# Reading an antibody interface with primosomal replication protein N

Target, primosomal replication protein N from Idiomarinaceae: MSATTAQGSAINQLIIRGSIVKPPRMKRSPAGISHLLLALEHRSLQQEADLTRQCYVRIQVVVSGDWAESWSTKLSLGSEIEVSGFIQRHENANGIPRLVLHAQNIKQV

Starting antibody Fv: VH: QVQLVQSGAEVKKPGSSVKVSCKASGYSFSAYMLSWVRQAPGQGLEWIGGILSDDGDDNYNAKFQGRVTITVDKSTTTAYMELSSLRSEDTAVYFCARFHLSSLEPSETVWGQGTTVTVSS VL: DIQMTQSPSSLSASVGDRVTITCKASQSIEQFLAWYQQKPGKAPKFLISAASIRASGVPDRFSGSGSGTDFTLTISSLQPEDFATYFCQQYHSTVTTFGQGTKLEIK

Computed backbone of the complex, before any changes:
Amino acid sequence: MSATTAQGSAINQLIIRGSIVKPPRMKRSPAGISHLLLALEHRSLQQEADLTRQCYVRIQVVVSGDWAESWSTKLSLGSEIEVSGFIQRHENANGIPRLVLHAQNIKQV
Amino acid sequence: QVQLVQSGAEVKKPGSSVKVSCKASGYSFSAYMLSWVRQAPGQGLEWIGGILSDDGDDNYNAKFQGRVTITVDKSTTTAYMELSSLRSEDTAVYFCARFHLSSLEPSETVWGQGTTVTVSS
Amino acid sequence: DIQMTQSPSSLSASVGDRVTITCKASQSIEQFLAWYQQKPGKAPKFLISAASIRASGVPDRFSGSGSGTDFTLTISSLQPEDFATYFCQQYHSTVTTFGQGTKLEIK
């Protein structure tokens, strides 16, 4: 549903497929905006410098806005999804920085 | 070289708890997941849970949820598994293991030597 | 959870034989399957990851193949040190699971 057109010099886009490995969590900001928080785990075999790399990624995905509530009813632990969006640096409650994928498109695979 | 060295054997009574340690060396501890696997006598391998060493993100086999706690101490590069409310069927060898996480080089799975836990009255 | 079923449960063979052990997953695990060898009283020894990639130092008589749900470990010419129990493991899911094991005995 939601898509953001990327600017040329401002391109920031990640597309990744993975499995939801923690129960999805809903939260609401003080401004009343809904956020669906997902923990996504990705494994793949990638070719790098003529070698096979077993690639492993765990990344937090956030779905923000009205569509967060719709997706919260469709997604559960173990759901397989493809997410595209932009990455942003966030700090967790302990002040530890992490990259978060802000979803712009989601599909179940 | 990568080593996982576990604490020694334990004999426990039903209803008590056991805490097994796993000291890691020879790799970047915070870059990997460390897991616990058990093997009852004459039986197969059963995954208990694992923990990402950097932020403490843990996952558990539902069979053990509520009875097991996995923790890490990054300063000593040591992981711990505590299993409570022990029963005789918890008698097993408990292994810690570093499983397949990607790196620029292929990573081998590494196992600790195992810790025998015997639960009997 | 993804169930892993090995066949056979046990098998008797002679030195020099070619043996085949199979592992079937209850759902697709793509290529994320590992094979282990275990001798009595010892921790498992890692043999193969990603269905077919041998670990460093593992002899080339060990080979793995398969993807999706059906996987095979083959030992092309059995040696005395190969008599052990073999386990497959799926690591497609965070909740990793093992096959029940195949005991390979000398006959």

The site lay mostly on the target's strands. Heavy CDR-H2 met target Val21, Lys22 and Arg58, CDR-H3 ran along target Arg53 to Tyr56, and the light chain covered target Glu41, Arg43 to Leu45, and Gln54.

Antibody residues are marked heavy or light and numbered sequentially along each chain. All structures and binding outcomes here were predicted by computer, not measured.

## Candidate 1

Heavy L101E/light F32W was expected to be a weaker binder than the start. Heavy Leu101 had rested against target Tyr56, and light Phe32 against target Arg43, Ser44 and Leu45. No reliable pose emerged, so a penalty for added charge or bulk was only an inference.

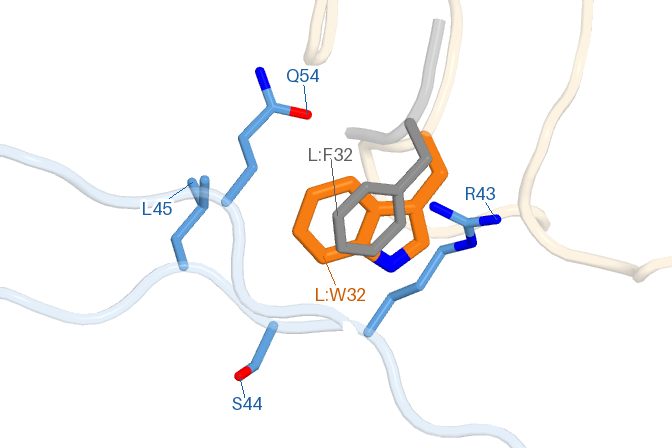
Light F32W beside target Arg43, Ser44, Leu45 and Gln54, with the old side chain gray, the new orange and the target blue. Only one of the repeated predictions is pictured each time, with dashes for its possible hydrogen bonds; the text counts only contacts that most of the models share.

## Candidate 2

Heavy L101W/light F32P was strongly disfavored relative to the start. Tryptophan enlarged the side chain facing target Tyr56, while proline removed an aromatic ring and constrained the CDR-L1 backbone. Either might have spoiled the fit, but the complex could not be placed confidently.

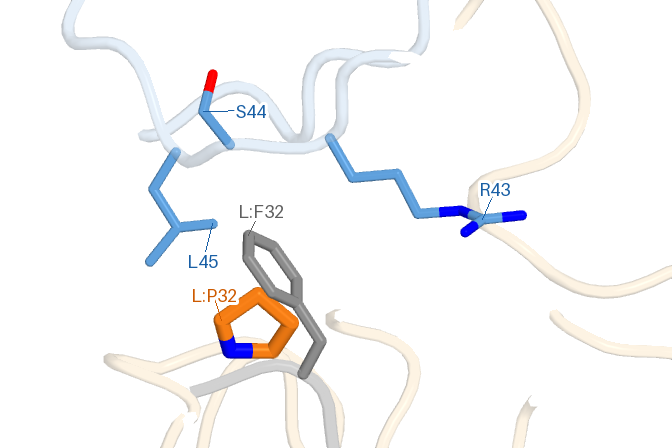
Light F32P beside target Arg43, Ser44 and Leu45.

## Candidate 3

Heavy G56L/light S49Y was expected to hurt, leaving the start as the running best. Heavy Gly56 had made no lasting contact, whereas light Ser49, in the framework, had hydrogen-bonded to target Gln54. Tyrosine may have been too large there, though the new geometry was uncertain.

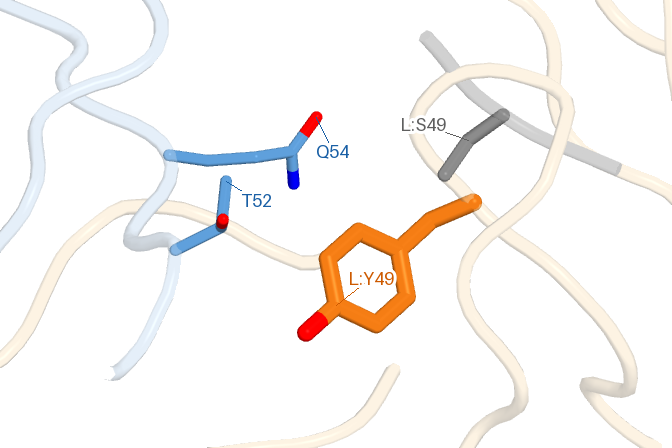
Light S49Y near target Thr52 and Gln54.

## Candidate 4

Heavy F29S/S107L was expected to be a much stronger binder and became the running best. Heavy position 29 made no stable contact before or after. Heavy Leu107, unlike serine, packed against target Gln54.

Nearby, heavy Ser103 gained a backbone hydrogen bond with target Gln54, and heavy Leu104 reached target Leu51. Heavy Ser102 traded its packing for a hydrogen bond to target Arg53. Leucine plausibly settled CDR-H3 along the strand, but neither mutation was tested alone.

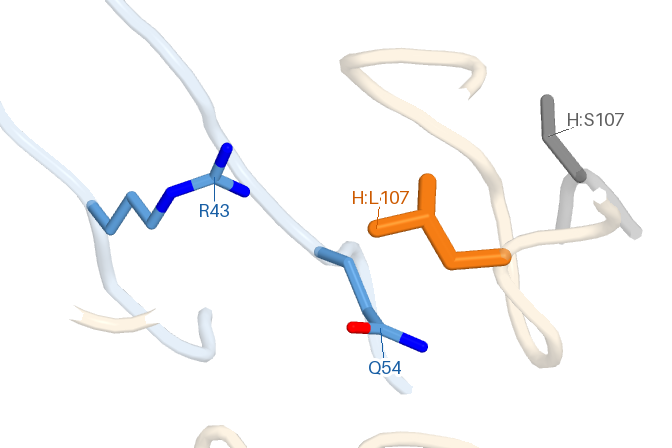
Heavy S107L near target Arg43 and Gln54.

## Candidate 5

Heavy S103Q/P106Q left predicted binding about the same and was not kept. Heavy Gln103 preserved the backbone bond to target Gln54, and heavy position 106 still only grazed that residue. Such contacts probably depended little on the side chain. Elsewhere, heavy Asp58 lost a salt bridge to target Lys22.

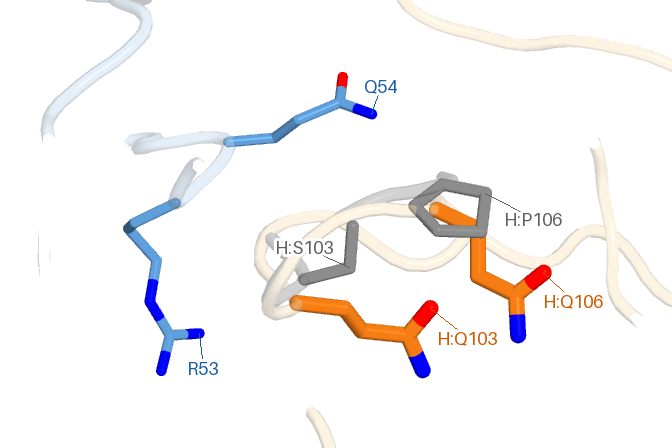
Heavy S103Q/P106Q beside target Arg53 and Gln54.

## Candidate 6

Heavy E105I/L107G was expected to hurt greatly. Heavy Glu105 had touched target Leu51 and hydrogen-bonded with target Thr52 and Gln54; isoleucine merely brushed Thr52. Glycine gave up the packing on target Gln54, which also lost bonds from heavy Ser102 and light Ser49. The loop appeared to have loosened.

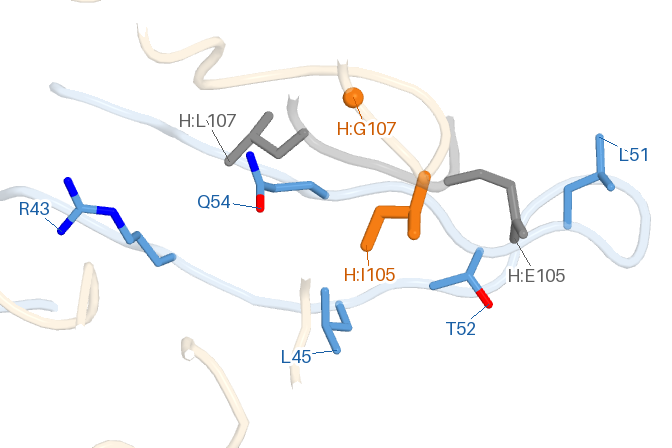
Heavy E105I/L107G near target Leu51, Thr52 and Gln54.

## Candidate 7

The calculation disfavored heavy L101N/L107F. Heavy Phe107 still covered target Gln54, but polar heavy Asn101 left target Tyr56. Heavy His100 picked up contacts with target Tyr56 and Arg43, apparently too little compensation when heavy Ser102 and Ser103 also lost their hydrogen bonds to the strand.

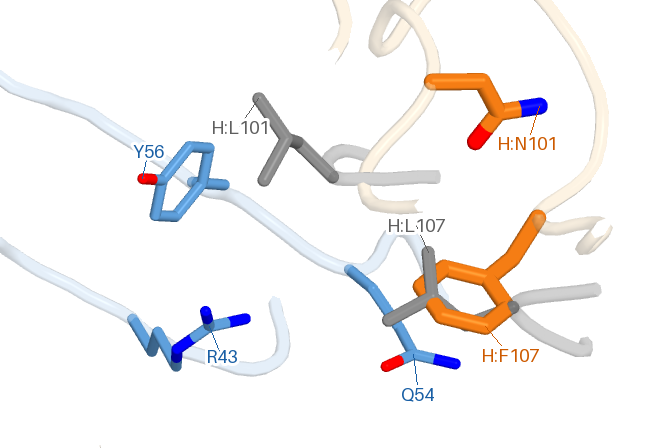
Heavy L101N/L107F beside target Arg43, Gln54 and Tyr56.

## Candidate 8

Heavy L107Y/light Y91W was expected to be a far weaker binder than the running best. Both original residues had contacted target Gln54, and light Tyr91 had also engaged target Arg43. Larger rings may have crowded this shared space, although there was no dependable pose to confirm it.

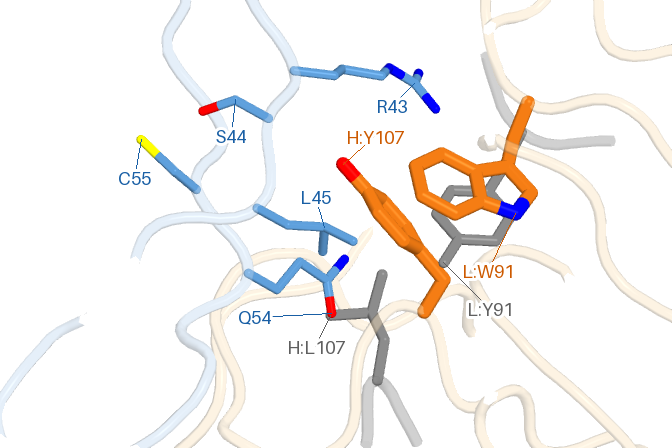
Heavy L107Y/light Y91W near target Arg43, Leu45 and Gln54.

## Candidate 9

Light Y91W/H92W was heavily disfavored by the calculation. Light His92 had only skimmed target Glu41, Arg43 and Glu80, while light Tyr91 had hydrogen-bonded to target Gln54. The new arrangement was unresolved. Suspicion fell on light Y91W, shared with the previous candidate, but it was never isolated.

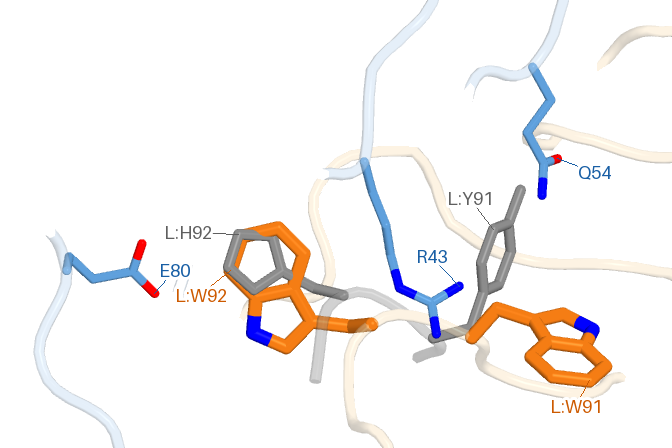
Light Y91W/H92W near target Arg43, Gln54 and Glu80.

## Candidate 10

Heavy D58N/L101F was expected to weaken binding sharply. Neutral heavy Asn58 kept the backbone bond to target Lys22 but could not form the salt bridge. Heavy Phe101 still lay against target Tyr56, yet heavy Ser102 and Glu105 lost hydrogen bonds along the strand, suggesting that the ring displaced CDR-H3.

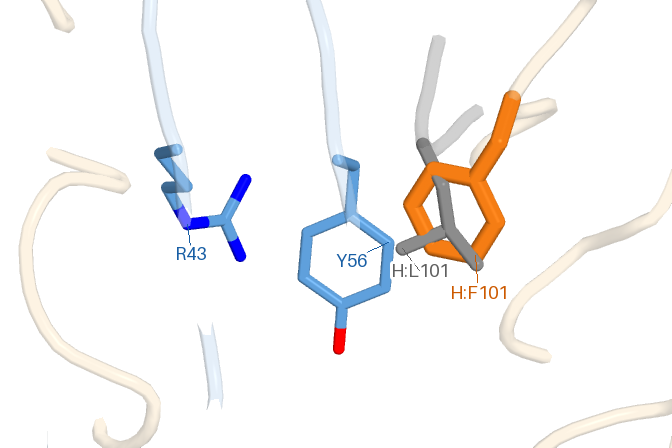
Heavy L101F beside target Arg43 and Tyr56.

## Candidate 11

The calculation disfavored heavy L107S/light T94S. Back as serine, heavy position 107 scarcely reached target Gln54, consistent with a role for leucine's bulk. Light Ser94 retained the hydrogen bond to target Glu41, but CDR-H2 lost bonds to target Lys22 and Arg58.

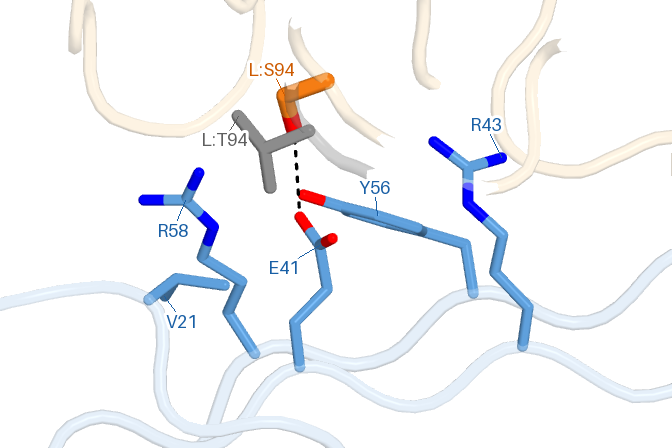
Light T94S near target Val21, Glu41 and Arg58.

## Candidate 12

Light I53Y/V95F was favored by the calculation and joined heavy F29S/S107L in the running best. Light Tyr53 kept isoleucine's packing on target Thr52 and added a hydrogen bond. Light Phe95 reached target Leu77, a hydrophobic contact that valine had lacked. Light Thr94 also gained packing on target Val21 and a backbone bond to target Glu41. Either mutation could have supplied the benefit.

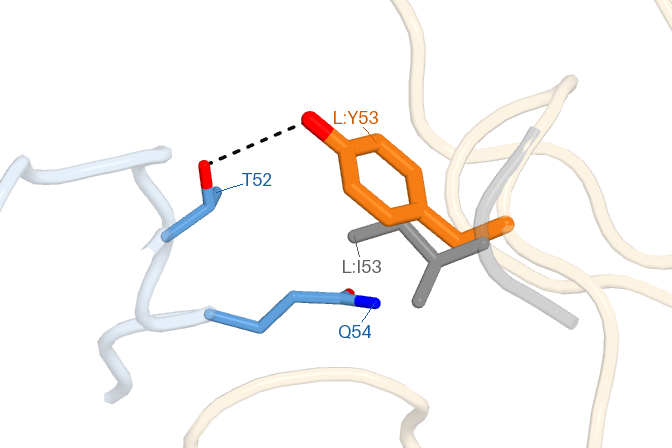
Light I53Y beside target Thr52 and Gln54.

## Candidate 13

Heavy D58E/light F32Y was expected to be a weaker binder than the new running best. Light Tyr32 stayed against target Arg43 and Leu45 and hydrogen-bonded to the backbone of target Ser44. Heavy Glu58 kept its charge but lost the salt bridge to target Lys22, suggesting that length also mattered.

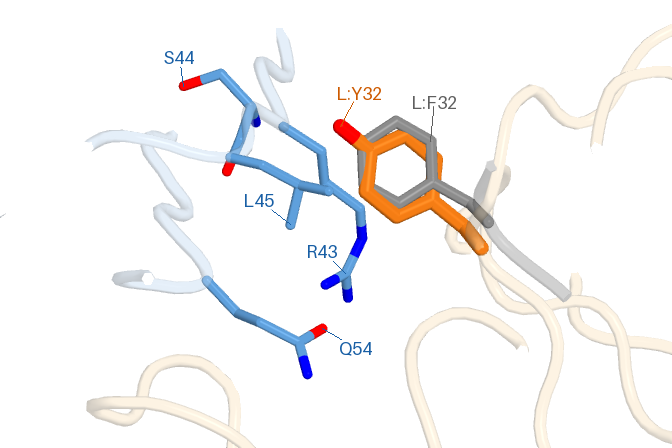
Light F32Y beside target Arg43, Ser44 and Leu45.

## Candidate 14

Heavy D58S/light F32S was expected to hurt severely. The small serines gave up the salt bridge to target Lys22 and the ring's packing across target Arg43 to Leu45. Heavy Ser102 lost its hydrogen bonds too, and a new bond from light His92 to target Glu80 evidently could not compensate.

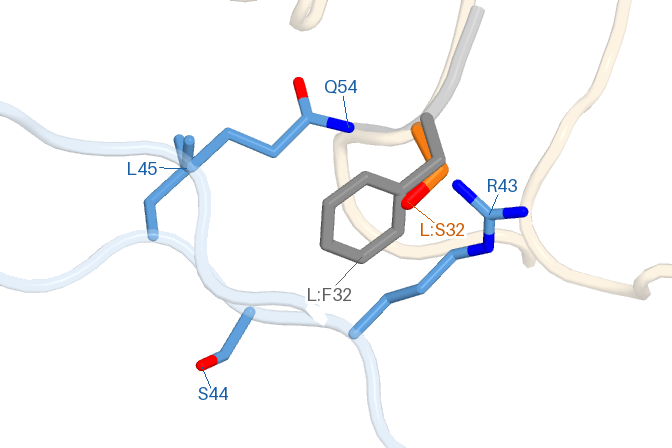
Light F32S near target Arg43, Ser44 and Leu45.

## Candidate 15

Heavy S102K/light F95I was strongly disfavored. Heavy Ser102 had bonded to target Arg53 and the Gln54 backbone, and light Phe95 had touched target Leu77. A long, positive lysine might have been repelled by the arginine, but without a trustworthy pose this remained conjecture.

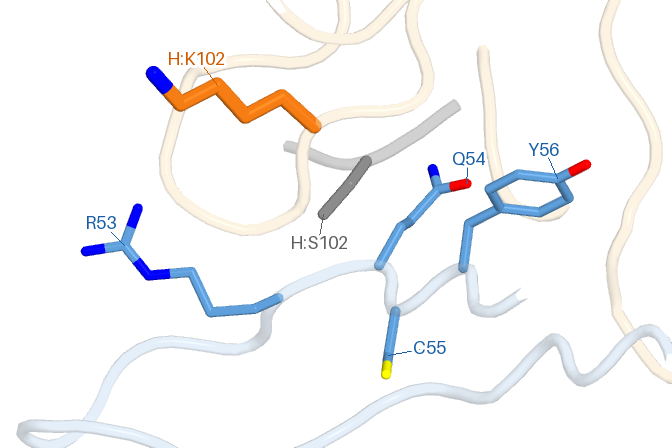
Heavy S102K near target Arg53, Gln54, Cys55 and Tyr56.

## Candidate 16

Heavy L52E/light Q31Y was expected to be a much weaker binder. Heavy Glu52 replaced leucine's packing on target Arg58 with a salt bridge, and both touched and hydrogen-bonded to target Tyr56. Light Tyr31 maintained contact with target Leu45. These seemingly attractive contacts did not explain the result.

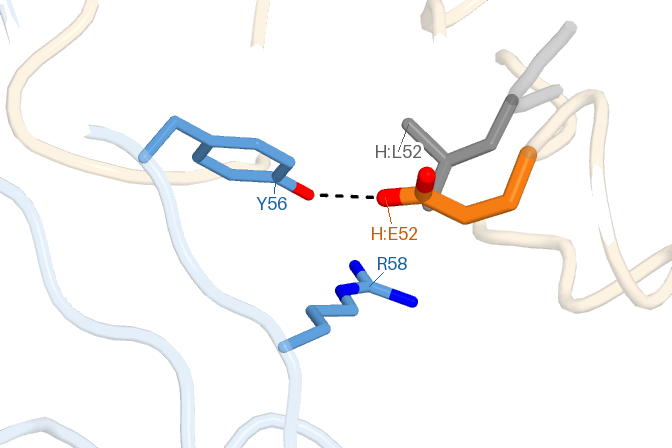
Heavy L52E beside target Tyr56 and Arg58.

## Candidate 17

The calculation strongly disfavored light Y91Q/H92N. Light Gln91 kept the backbone bond to target Arg43 but lost the packing there and the hydrogen bond to target Gln54. Light Asn92 remained peripheral. Heavy Ser102 and Ser103 also lost bonds, hinting that the tyrosine had helped organize the neighboring interface.

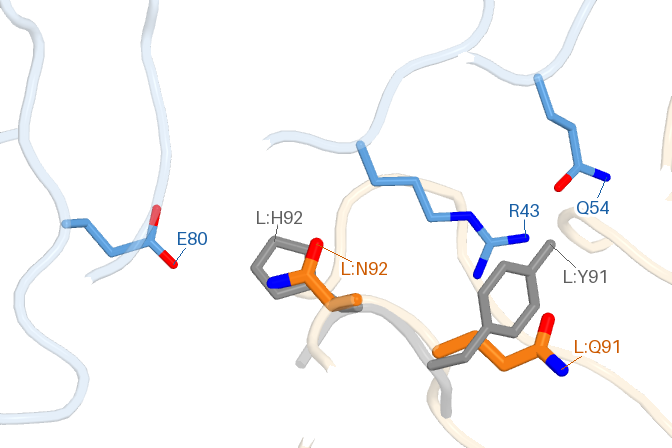
Light Y91Q/H92N near target Arg43, Gln54 and Glu80.

## Candidate 18

Heavy M33V/light Y53W was expected to hurt. Heavy Val33 lost methionine's faint contact with target Arg58. Light Trp53 spread over target Leu45, Thr52 and Gln54 but lacked the hydrogen bond to Thr52, which may have been worth more than the broader packing.

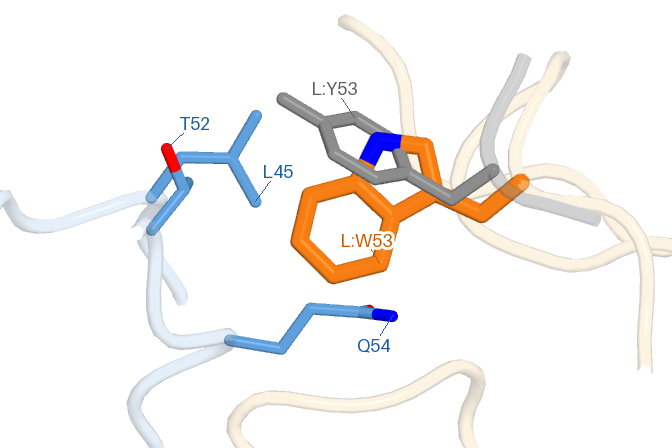
Light Y53W beside target Leu45, Thr52 and Gln54.

## What the predictions favored

The best design was candidate 12, carrying heavy F29S/S107L and light I53Y/V95F. It was predicted to bind far better than the start, with moderate confidence in the modelled interface.

Final sequence: VH: QVQLVQSGAEVKKPGSSVKVSCKASGYSSSAYMLSWVRQAPGQGLEWIGGILSDDGDDNYNAKFQGRVTITVDKSTTTAYMELSSLRSEDTAVYFCARFHLSSLEPLETVWGQGTTVTVSS VL: DIQMTQSPSSLSASVGDRVTITCKASQSIEQFLAWYQQKPGKAPKFLISAASYRASGVPDRFSGSGSGTDFTLTISSLQPEDFATYFCQQYHSTFTTFGQGTKLEIK

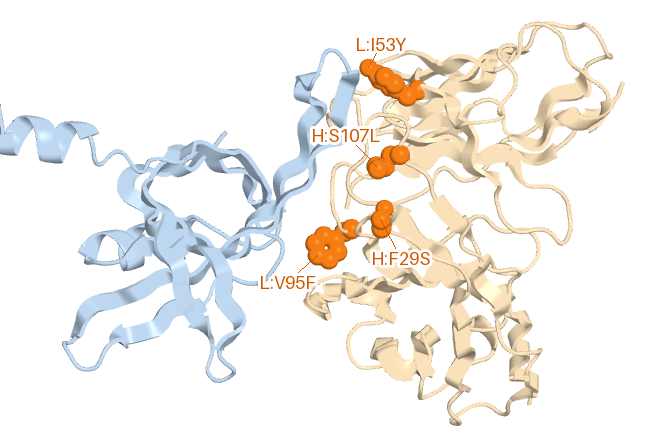
The final complex, with the target pale blue, the antibody pale orange and side chains that differ from the start as orange spheres.

The predictions favored surrounding target Gln54 with leucine at heavy 107, tyrosine at light 91 and small hydrogen-bonding serines at light 49 and heavy 102, while the CDR-H3 backbone paired with the target strand. Around this center, they preferred heavy Leu101 on target Tyr56, light Phe32 across target Arg43 to Leu45, light Tyr53 on target Thr52 and light Phe95 on target Leu77. In CDR-H2, the preferred residues were a short acid at heavy 58 for target Lys22 and leucine at heavy 52 for target Arg58.

Disfavored candidates added bulk around target Gln54, stripped away packing side chains, or introduced charge at heavy 52, 101 or 102. Because the mutations came in pairs, each single-position preference remained an inference.